# Side-chain requirements of a minibinder against a cyclophilin-like domain

A site built largely from loops, rich in proline on one side and arginine on the other, poses a mixed chemical problem: a binder must cover nonpolar rings while accommodating flexible, charged side chains. Here that site belongs to the cyclophilin TM1367-like domain-containing protein from Nitrososphaerota.

Target sequence: MAPGDAPPLPPSAMRVALTVSSRATVPCVLKRHLSPATVGLIARSLPLSGNAHRLGGMVYVRTGLSSGVQRRRTAFRRGDVAFWPQGGCVCFVVADMEAGHAMDLIGAMDPYAGELDSAGAGDVLALAAA

Starting 80-residue minibinder: HLSPAQQMVLNLIKLFVQYMLQDVVWYIREAKRKAAEKGDPGEVAREAARNIKKVTRNAKEEVELTVEVLEKVIEEEEKQ

Predicted structure:
Amino acid sequence: MAPGDAPPLPPSAMRVALTVSSRATVPCVLKRHLSPATVGLIARSLPLSGNAHRLGGMVYVRTGLSSGVQRRRTAFRRGDVAFWPQGGCVCFVVADMEAGHAMDLIGAMDPYAGELDSAGAGDVLALAAA
Amino acid sequence: HLSPAQQMVLNLIKLFVQYMLQDVVWYIREAKRKAAEKGDPGEVAREAARNIKKVTRNAKEEVELTVEVLEKVIEEEEKQ
């Protein structure tokens, strides 16, 4: 589906484009009903970018943002987008995983076709409003 | 009266519910619009049901986890 043809979203949702260096773009939907303050802060702070880091089943970027009331969620599914308040990281889950620390769910890569499966050191992640 | 920490966590619970309700109302309105435009009202209704079920389940999970945070805040304040 072309970007201009995207279906309408409910009010809590916002589209974000994740760009992996210059080689791929992943559509993301962040949802305020999952983490209202954090998603609102990310929305006001776009565009964001930083070096990619990989840890287990996720690829993440440090954003310097501080937000969130930490809840006890450690289980995540491939395609999830999460925020780690203590590190200020937006995290993109590329395989089902248990995180070593709690993170807040904020949305999903939708669809996720594996664009981050090989991402890691040397890549730059950039988030922009879609 | 409520402590600042208790108030912050209760406000977060309120926000989860508010955004969930806003989305549910939107899905209902969208289903009515789609059914009026054309022709498979059964499929339109099933799509709305799936979306409403997902957003309400998400909100329930976040509220329940946030209630756990409130309980810990209360316990911590009572130790002081």

Binder helix 1 runs across target P8 to S12 and R32 to P36, while helix 2 faces target H33, L34 and the loop from V69 to R73. All structures and effects on binding are computed, so they are plausible estimates rather than measurements. Each mutant is made from, and compared with, the current lead, initially the starting design.

## 1. D to E at position 23

Binder D23, on helix 1, rests against target P10 and hydrogen-bonds to S12 and H33. The mutant is a far poorer predicted binder. It has no reliable placement on the target, perhaps because an extra methylene pushes the carboxylate beyond its partners.

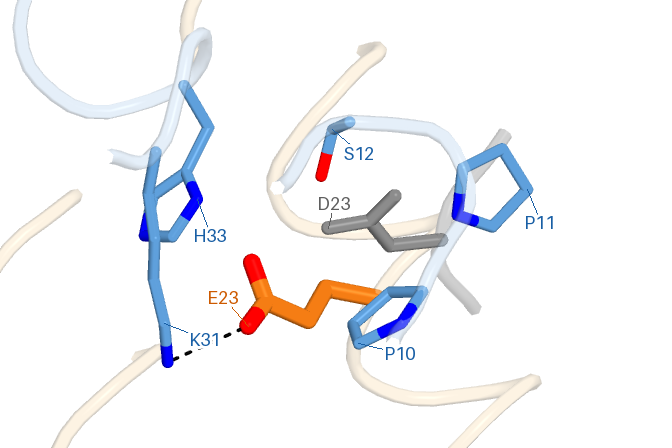
D to E at position 23 near target P10, S12 and H33, with the old side chain gray, the new one orange and target residues blue. Each close-up shows one of several predicted models, with close polar atoms joined by dashes; only those that persist from model to model count as bonds in the text.

## 2. E to Q at position 62

On helix 2, E62 touches target L34 and forms salt bridges with R71 and R73. Glutamine gives a much poorer predicted binder, whose position is uncertain. Since the shape hardly differs, this particular lead probably depends on the charge.

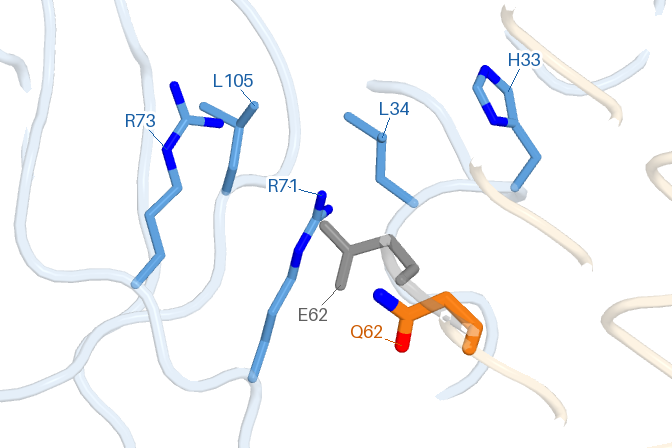
E to Q at position 62, with target L34, R71 and R73.

## 3. D to Y at position 23

An aromatic ring replaces the aspartate that bonds to target S12 and H33. The result is a far poorer predicted binder, without a dependable docking geometry. Together with glutamate, this suggests a need for a short hydrogen-bond acceptor.

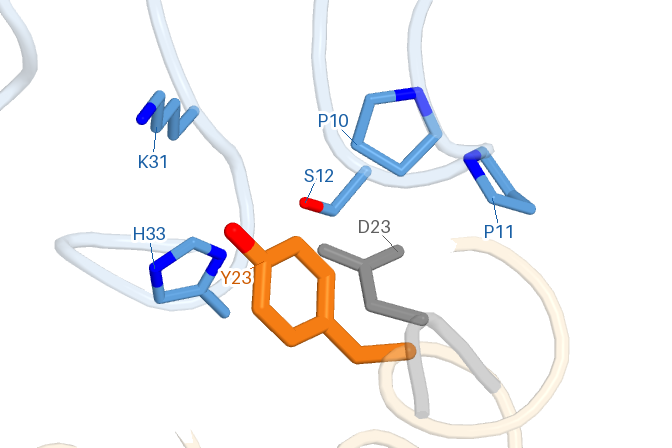
D to Y at position 23, overlaid on the current lead's pose, near target P10, S12 and H33.

## 4. V to I at position 69

Binder V69, on helix 2, lies against the target's own V69 and R71. Isoleucine makes a much poorer predicted binder. Crowding by the added carbon is possible, but the complex is too uncertain to show it.

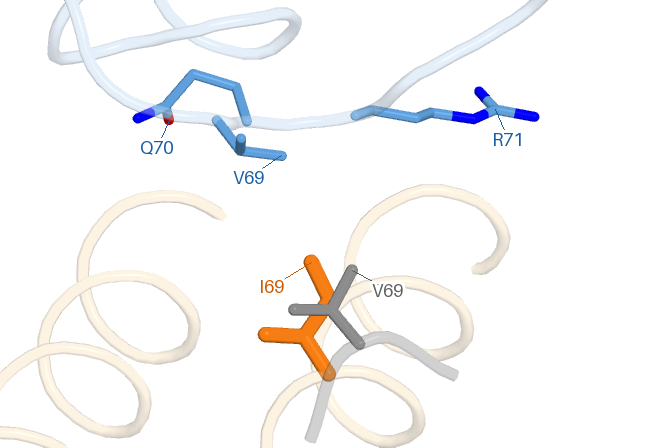
V to I at binder position 69, beside target V69, Q70 and R71.

## 5. L to E at position 12

L12, on helix 1, makes nonpolar contact with target P36 and V69. This mutant is a far better predicted binder and becomes the current lead. E12 keeps those contacts and hydrogen-bonds to the backbone of target A37, plausibly satisfying an exposed amide near the start of a helix. Binder V9 also reaches target V69, and binder L65 and E68 meet target R72, although L65 leaves target R73.

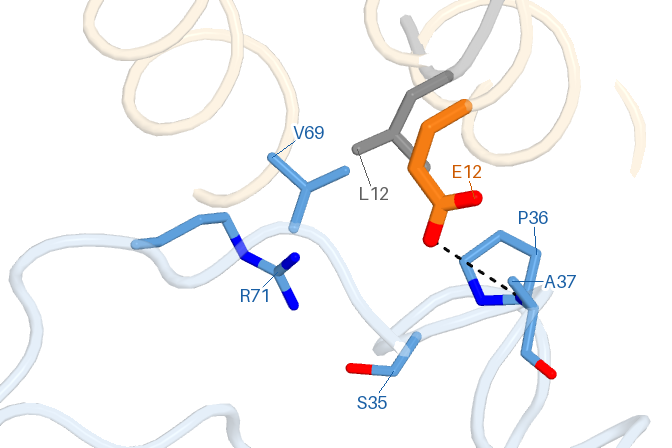
L to E at position 12, with target P36, A37, V69 and R71.

## 6. E to V at position 62

Valine replaces the glutamate that touches target L34 and pairs with R71 and R73. A much poorer predicted binder results. V62 only grazes target H33, L34 and R71, and is probably too short and nonpolar for this spot. New bonds from binder E12 and T66 to target R71 do not compensate.

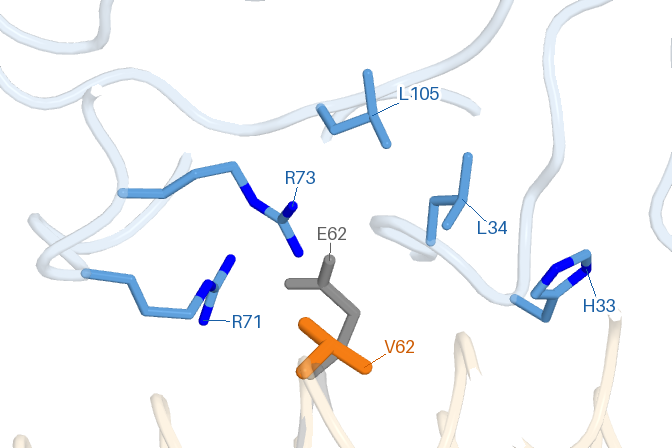
E to V at position 62, near target L34, R71 and R73.

## 7. V to N at position 55

V55, on helix 2, sits against target H33. With asparagine, the design is a far poorer predicted binder. N55 scarcely meets the histidine, binder N58 leaves target L34, and binder E61 loses its salt bridge to target R73. The ring seems to prefer a nonpolar neighbor here.

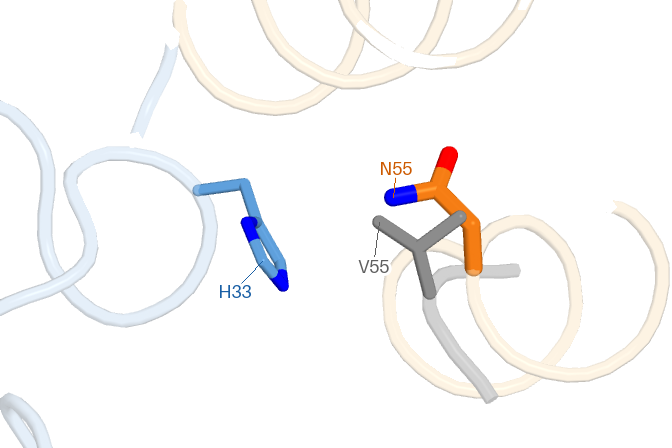
V to N at position 55, beside target H33.

## 8. Positions 19, 22, 55 and 66

The changes are Y to S at position 19, Q to W at 22, V to Q at 55 and T to E at 66. Binder Y19 spans target S12, R32, H33 and P36; Q22 touches target P11, V55 meets target H33, and T66 grazes target V69 and R71. The combination is a much poorer predicted binder and cannot be placed reliably. Losing the tyrosine's broad coverage may matter, but no single change can be blamed.

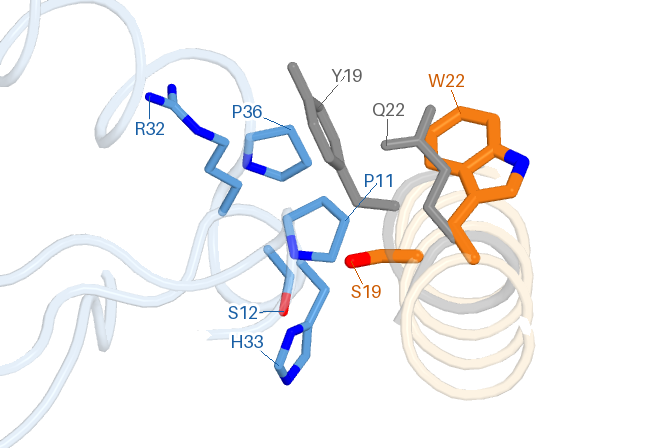
Y to S at position 19 and Q to W at position 22, with target P11, S12, R32, H33 and P36.

## 9. T to S at position 66

T66, on helix 2, makes only glancing contact with target V69 and R71. Serine yields a far poorer predicted binder. S66 still brushes R71, but binder V9 and E12 separate from target V69, and binder D23 sits less closely against target S12. The missing methyl may support the interface indirectly.

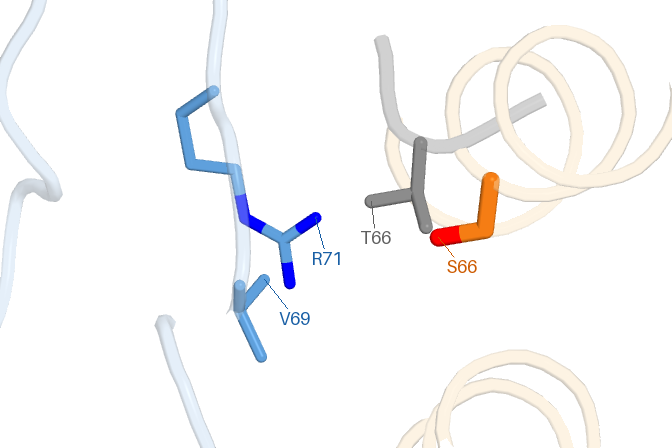
T to S at position 66, near target V69 and R71.

## 10. V to L at position 9

Early in helix 1, V9 touches target V69. The leucine mutant is a much poorer predicted binder. L9 finds no consistent partner, and the bonds from binder D23 to target H33 and binder E61 to target R73 disappear, suggesting that the whole binder shifts.

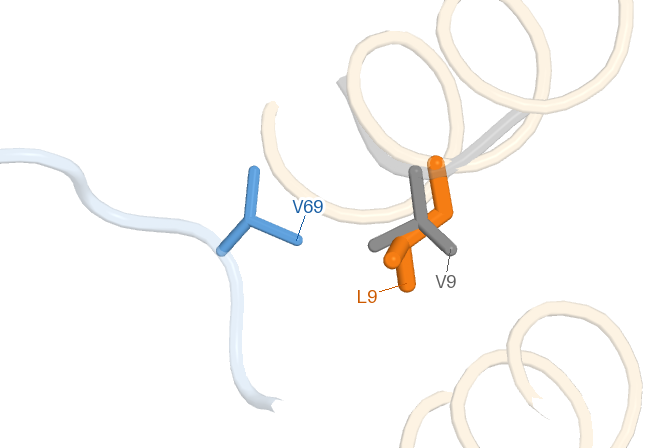
V to L at position 9, beside target V69.

## 11. L to Q at position 65

L65, on helix 2, lies along target R71 and R72. The change produces a far poorer predicted binder. Q65 hydrogen-bonds to the R72 backbone but leaves R71, while binder V9 and E12 lose target V69. Nonpolar cover for the arginine stems may be worth more than the added bond.

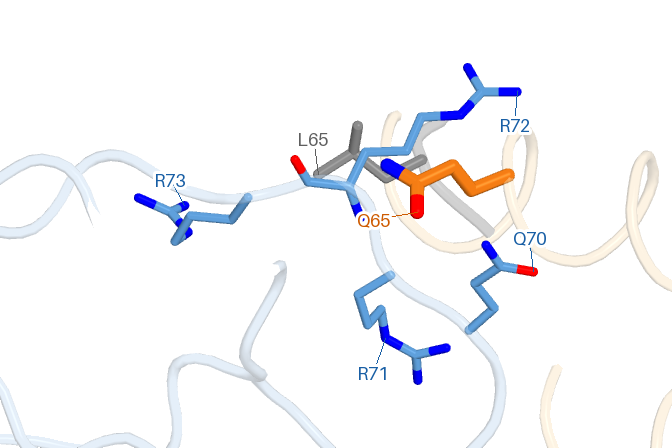
L to Q at position 65, with target Q70 to R73.

## 12. F to I at position 16

F16, in the middle of helix 1, contacts target H33, L34 and P36. Isoleucine gives a far better predicted binder, and joins E12 in the current lead. I16 keeps H33 and P36 but gives up L34. Meanwhile, binder M8 reaches target V69 and E12 forms a salt bridge with target R71, so the smaller side chain may let the helix settle closer.

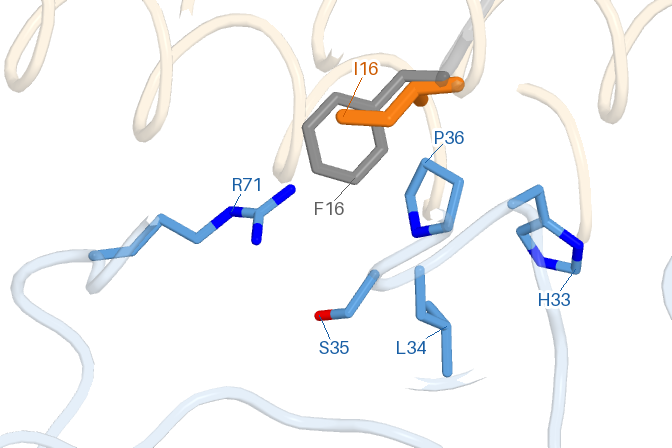
F to I at position 16, near target H33, L34 and P36.

## 13. Positions 22, 54, 58 and 72

This mutant combines Q to A at position 22, K to M at 54, N to E at 58 and K to E at 72. In the current lead, Q22 touches target P11, N58 skims target H33 and L34, and neither lysine has a persistent partner. It is a better predicted binder, and all four changes are carried forward.

Binder E58 pairs with target K31, hydrogen-bonds to H33 and touches L34, while binder E72 pairs with target R72. A22 retains target P11, and M54 just brushes target K31. Some interactions lapse, including those from binder D23 to target H33 and binder E68 to target R72. Improved charge complementarity is a likely explanation, though the individual contributions are not separated.

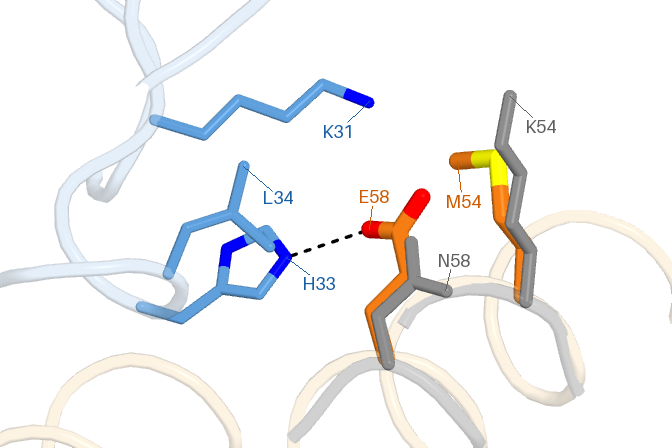
N to E at position 58 and K to M at position 54, with target K31, H33 and L34.

## 14. V to M at position 9

Binder V9 still rests on target V69. Methionine makes a comparable predicted binder, and is not kept. M9 preserves the contact that leucine lost in an earlier lead, perhaps because an unbranched chain adapts more easily.

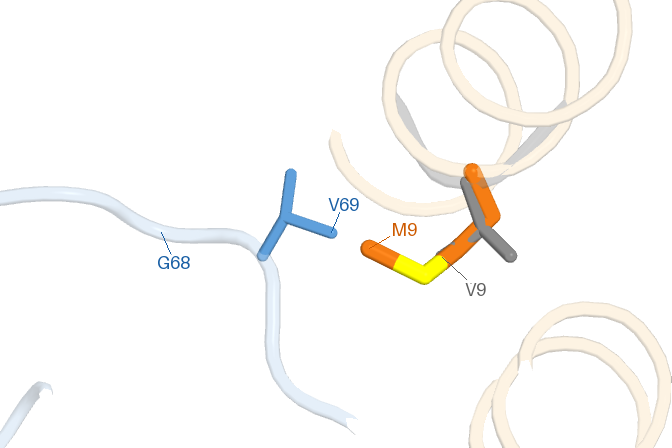
V to M at position 9, beside target G68 and V69.

## 15. L to S at position 15

L15, on helix 1, leans on target P36. The mutant is neither a better nor a poorer predicted binder, so leucine stays. S15 still meets the proline, suggesting that nonpolar bulk adds little here.

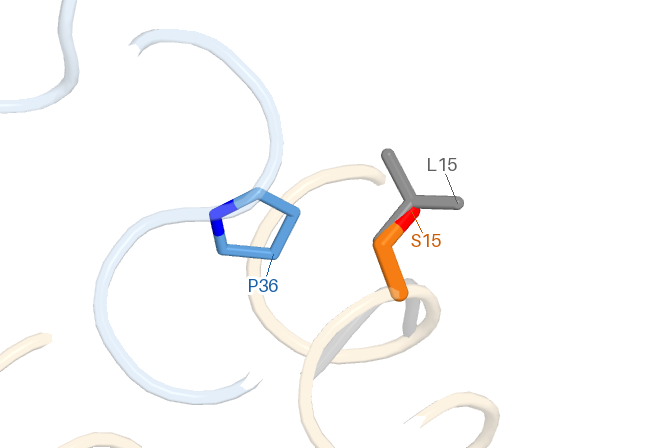
L to S at position 15, next to target P36.

## 16. E to Q at position 62

In the current lead, E62 touches target L34 and bridges to R71 and R73. This time glutamine gives an about equally good predicted binder, and glutamate is retained. Q62 stays against L34 and hydrogen-bonds to its backbone and to R73. The contrast with mutant 2 may reflect the acidic residues added since, which could make this charge dispensable.

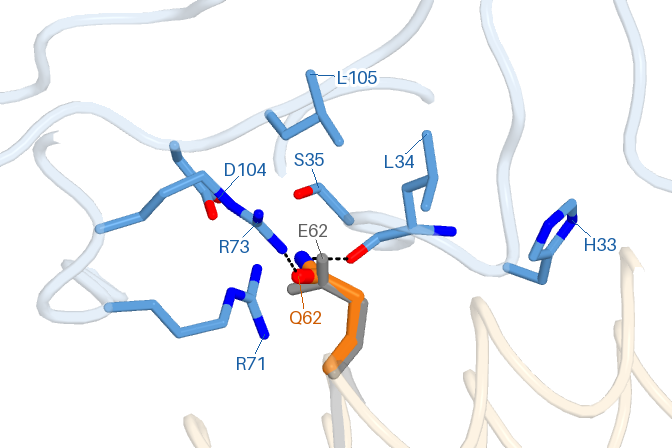
E to Q at position 62, among target L34, S35, R71 and R73.

## 17. L to W at position 15

Tryptophan replaces the leucine beside target P36. As a predicted binder the mutant is essentially level with the current lead, which stands. W15 also touches P36, and tolerance of both serine and tryptophan implies a roomy edge position.

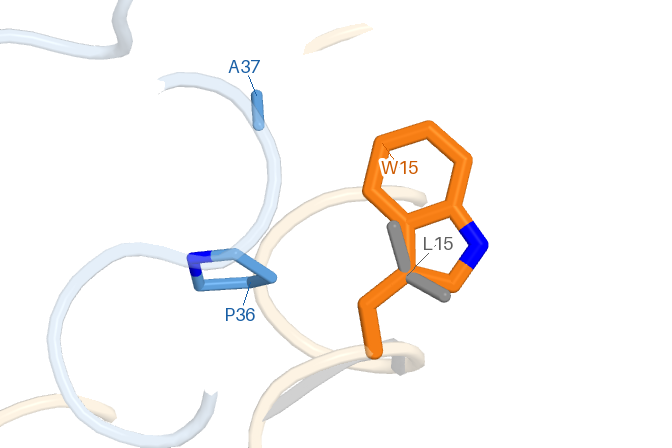
L to W at position 15, near target P36 and A37.

## 18. E to L at position 72

Binder E72, late in helix 2, forms a salt bridge with target R72. Leucine leaves a similar predicted binder and is not adopted. L72 has no lasting target contact, so this bridge alone is unlikely to explain the gain in mutant 13.

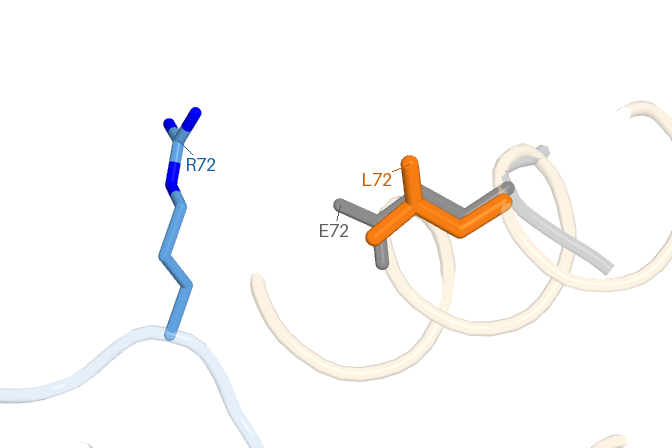
E to L at binder position 72, beside target R72.

## 19. K to G at position 38

K38 lies in a binder loop and has no regular contact with the target. The glycine mutant is a roughly equivalent predicted binder, and lysine remains. G38 likewise finds no partner, as expected away from the interface.

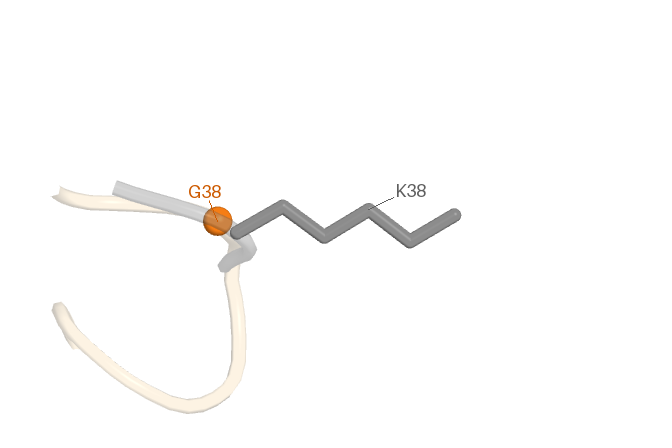
K to G at position 38, with no target residue near enough to draw.

## What the predictions favor

The best design overall is mutant 13, a far better predicted binder than the start. It carries E12, I16, A22, M54, E58 and E72.

Final sequence: HLSPAQQMVLNEIKLIVQYMLADVVWYIREAKRKAAEKGDPGEVAREAARNIKMVTREAKEEVELTVEVLEEVIEEEEKQ

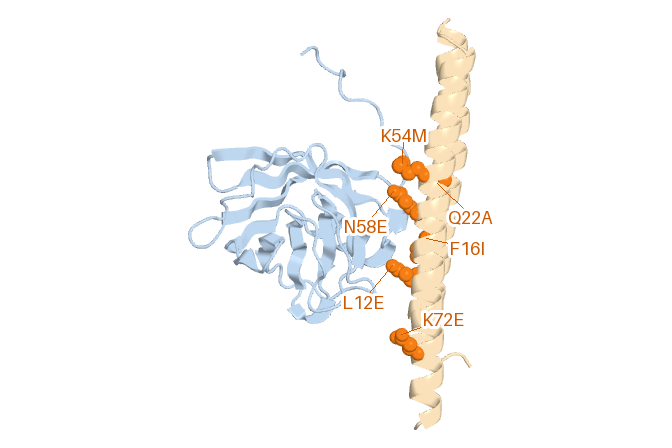
The final complex, with the target pale blue, the binder pale orange and side chains that differ from the start as orange spheres.

On helix 1, the predictions favor glutamate at position 12, reaching the target's A37 backbone and R71, isoleucine over phenylalanine at 16, and a short aspartate at 23 beside target S12. Binder Y19 covers target H33 and P36, and binder W26 and Y27 cover the proline-rich loop, although none of these aromatics is changed alone. Position 9 accepts valine or methionine against target V69, while position 15 and loop position 38 appear permissive.

On helix 2, they favor nonpolar V55 against target H33, L65 and V69 against the arginine-bearing loop, and threonine at 66. Around these belongs an acidic surface facing target K31 and R71 to R73. Position 62 appears to need a long polar side chain, and its charge, like that at 72, seems optional in the final, more acidic interface.

The changes to avoid, each modelled in an earlier lead, are larger residues at 23 or 69, leucine at 9, valine at 62, serine at 66 and polar amides at 55 or 65.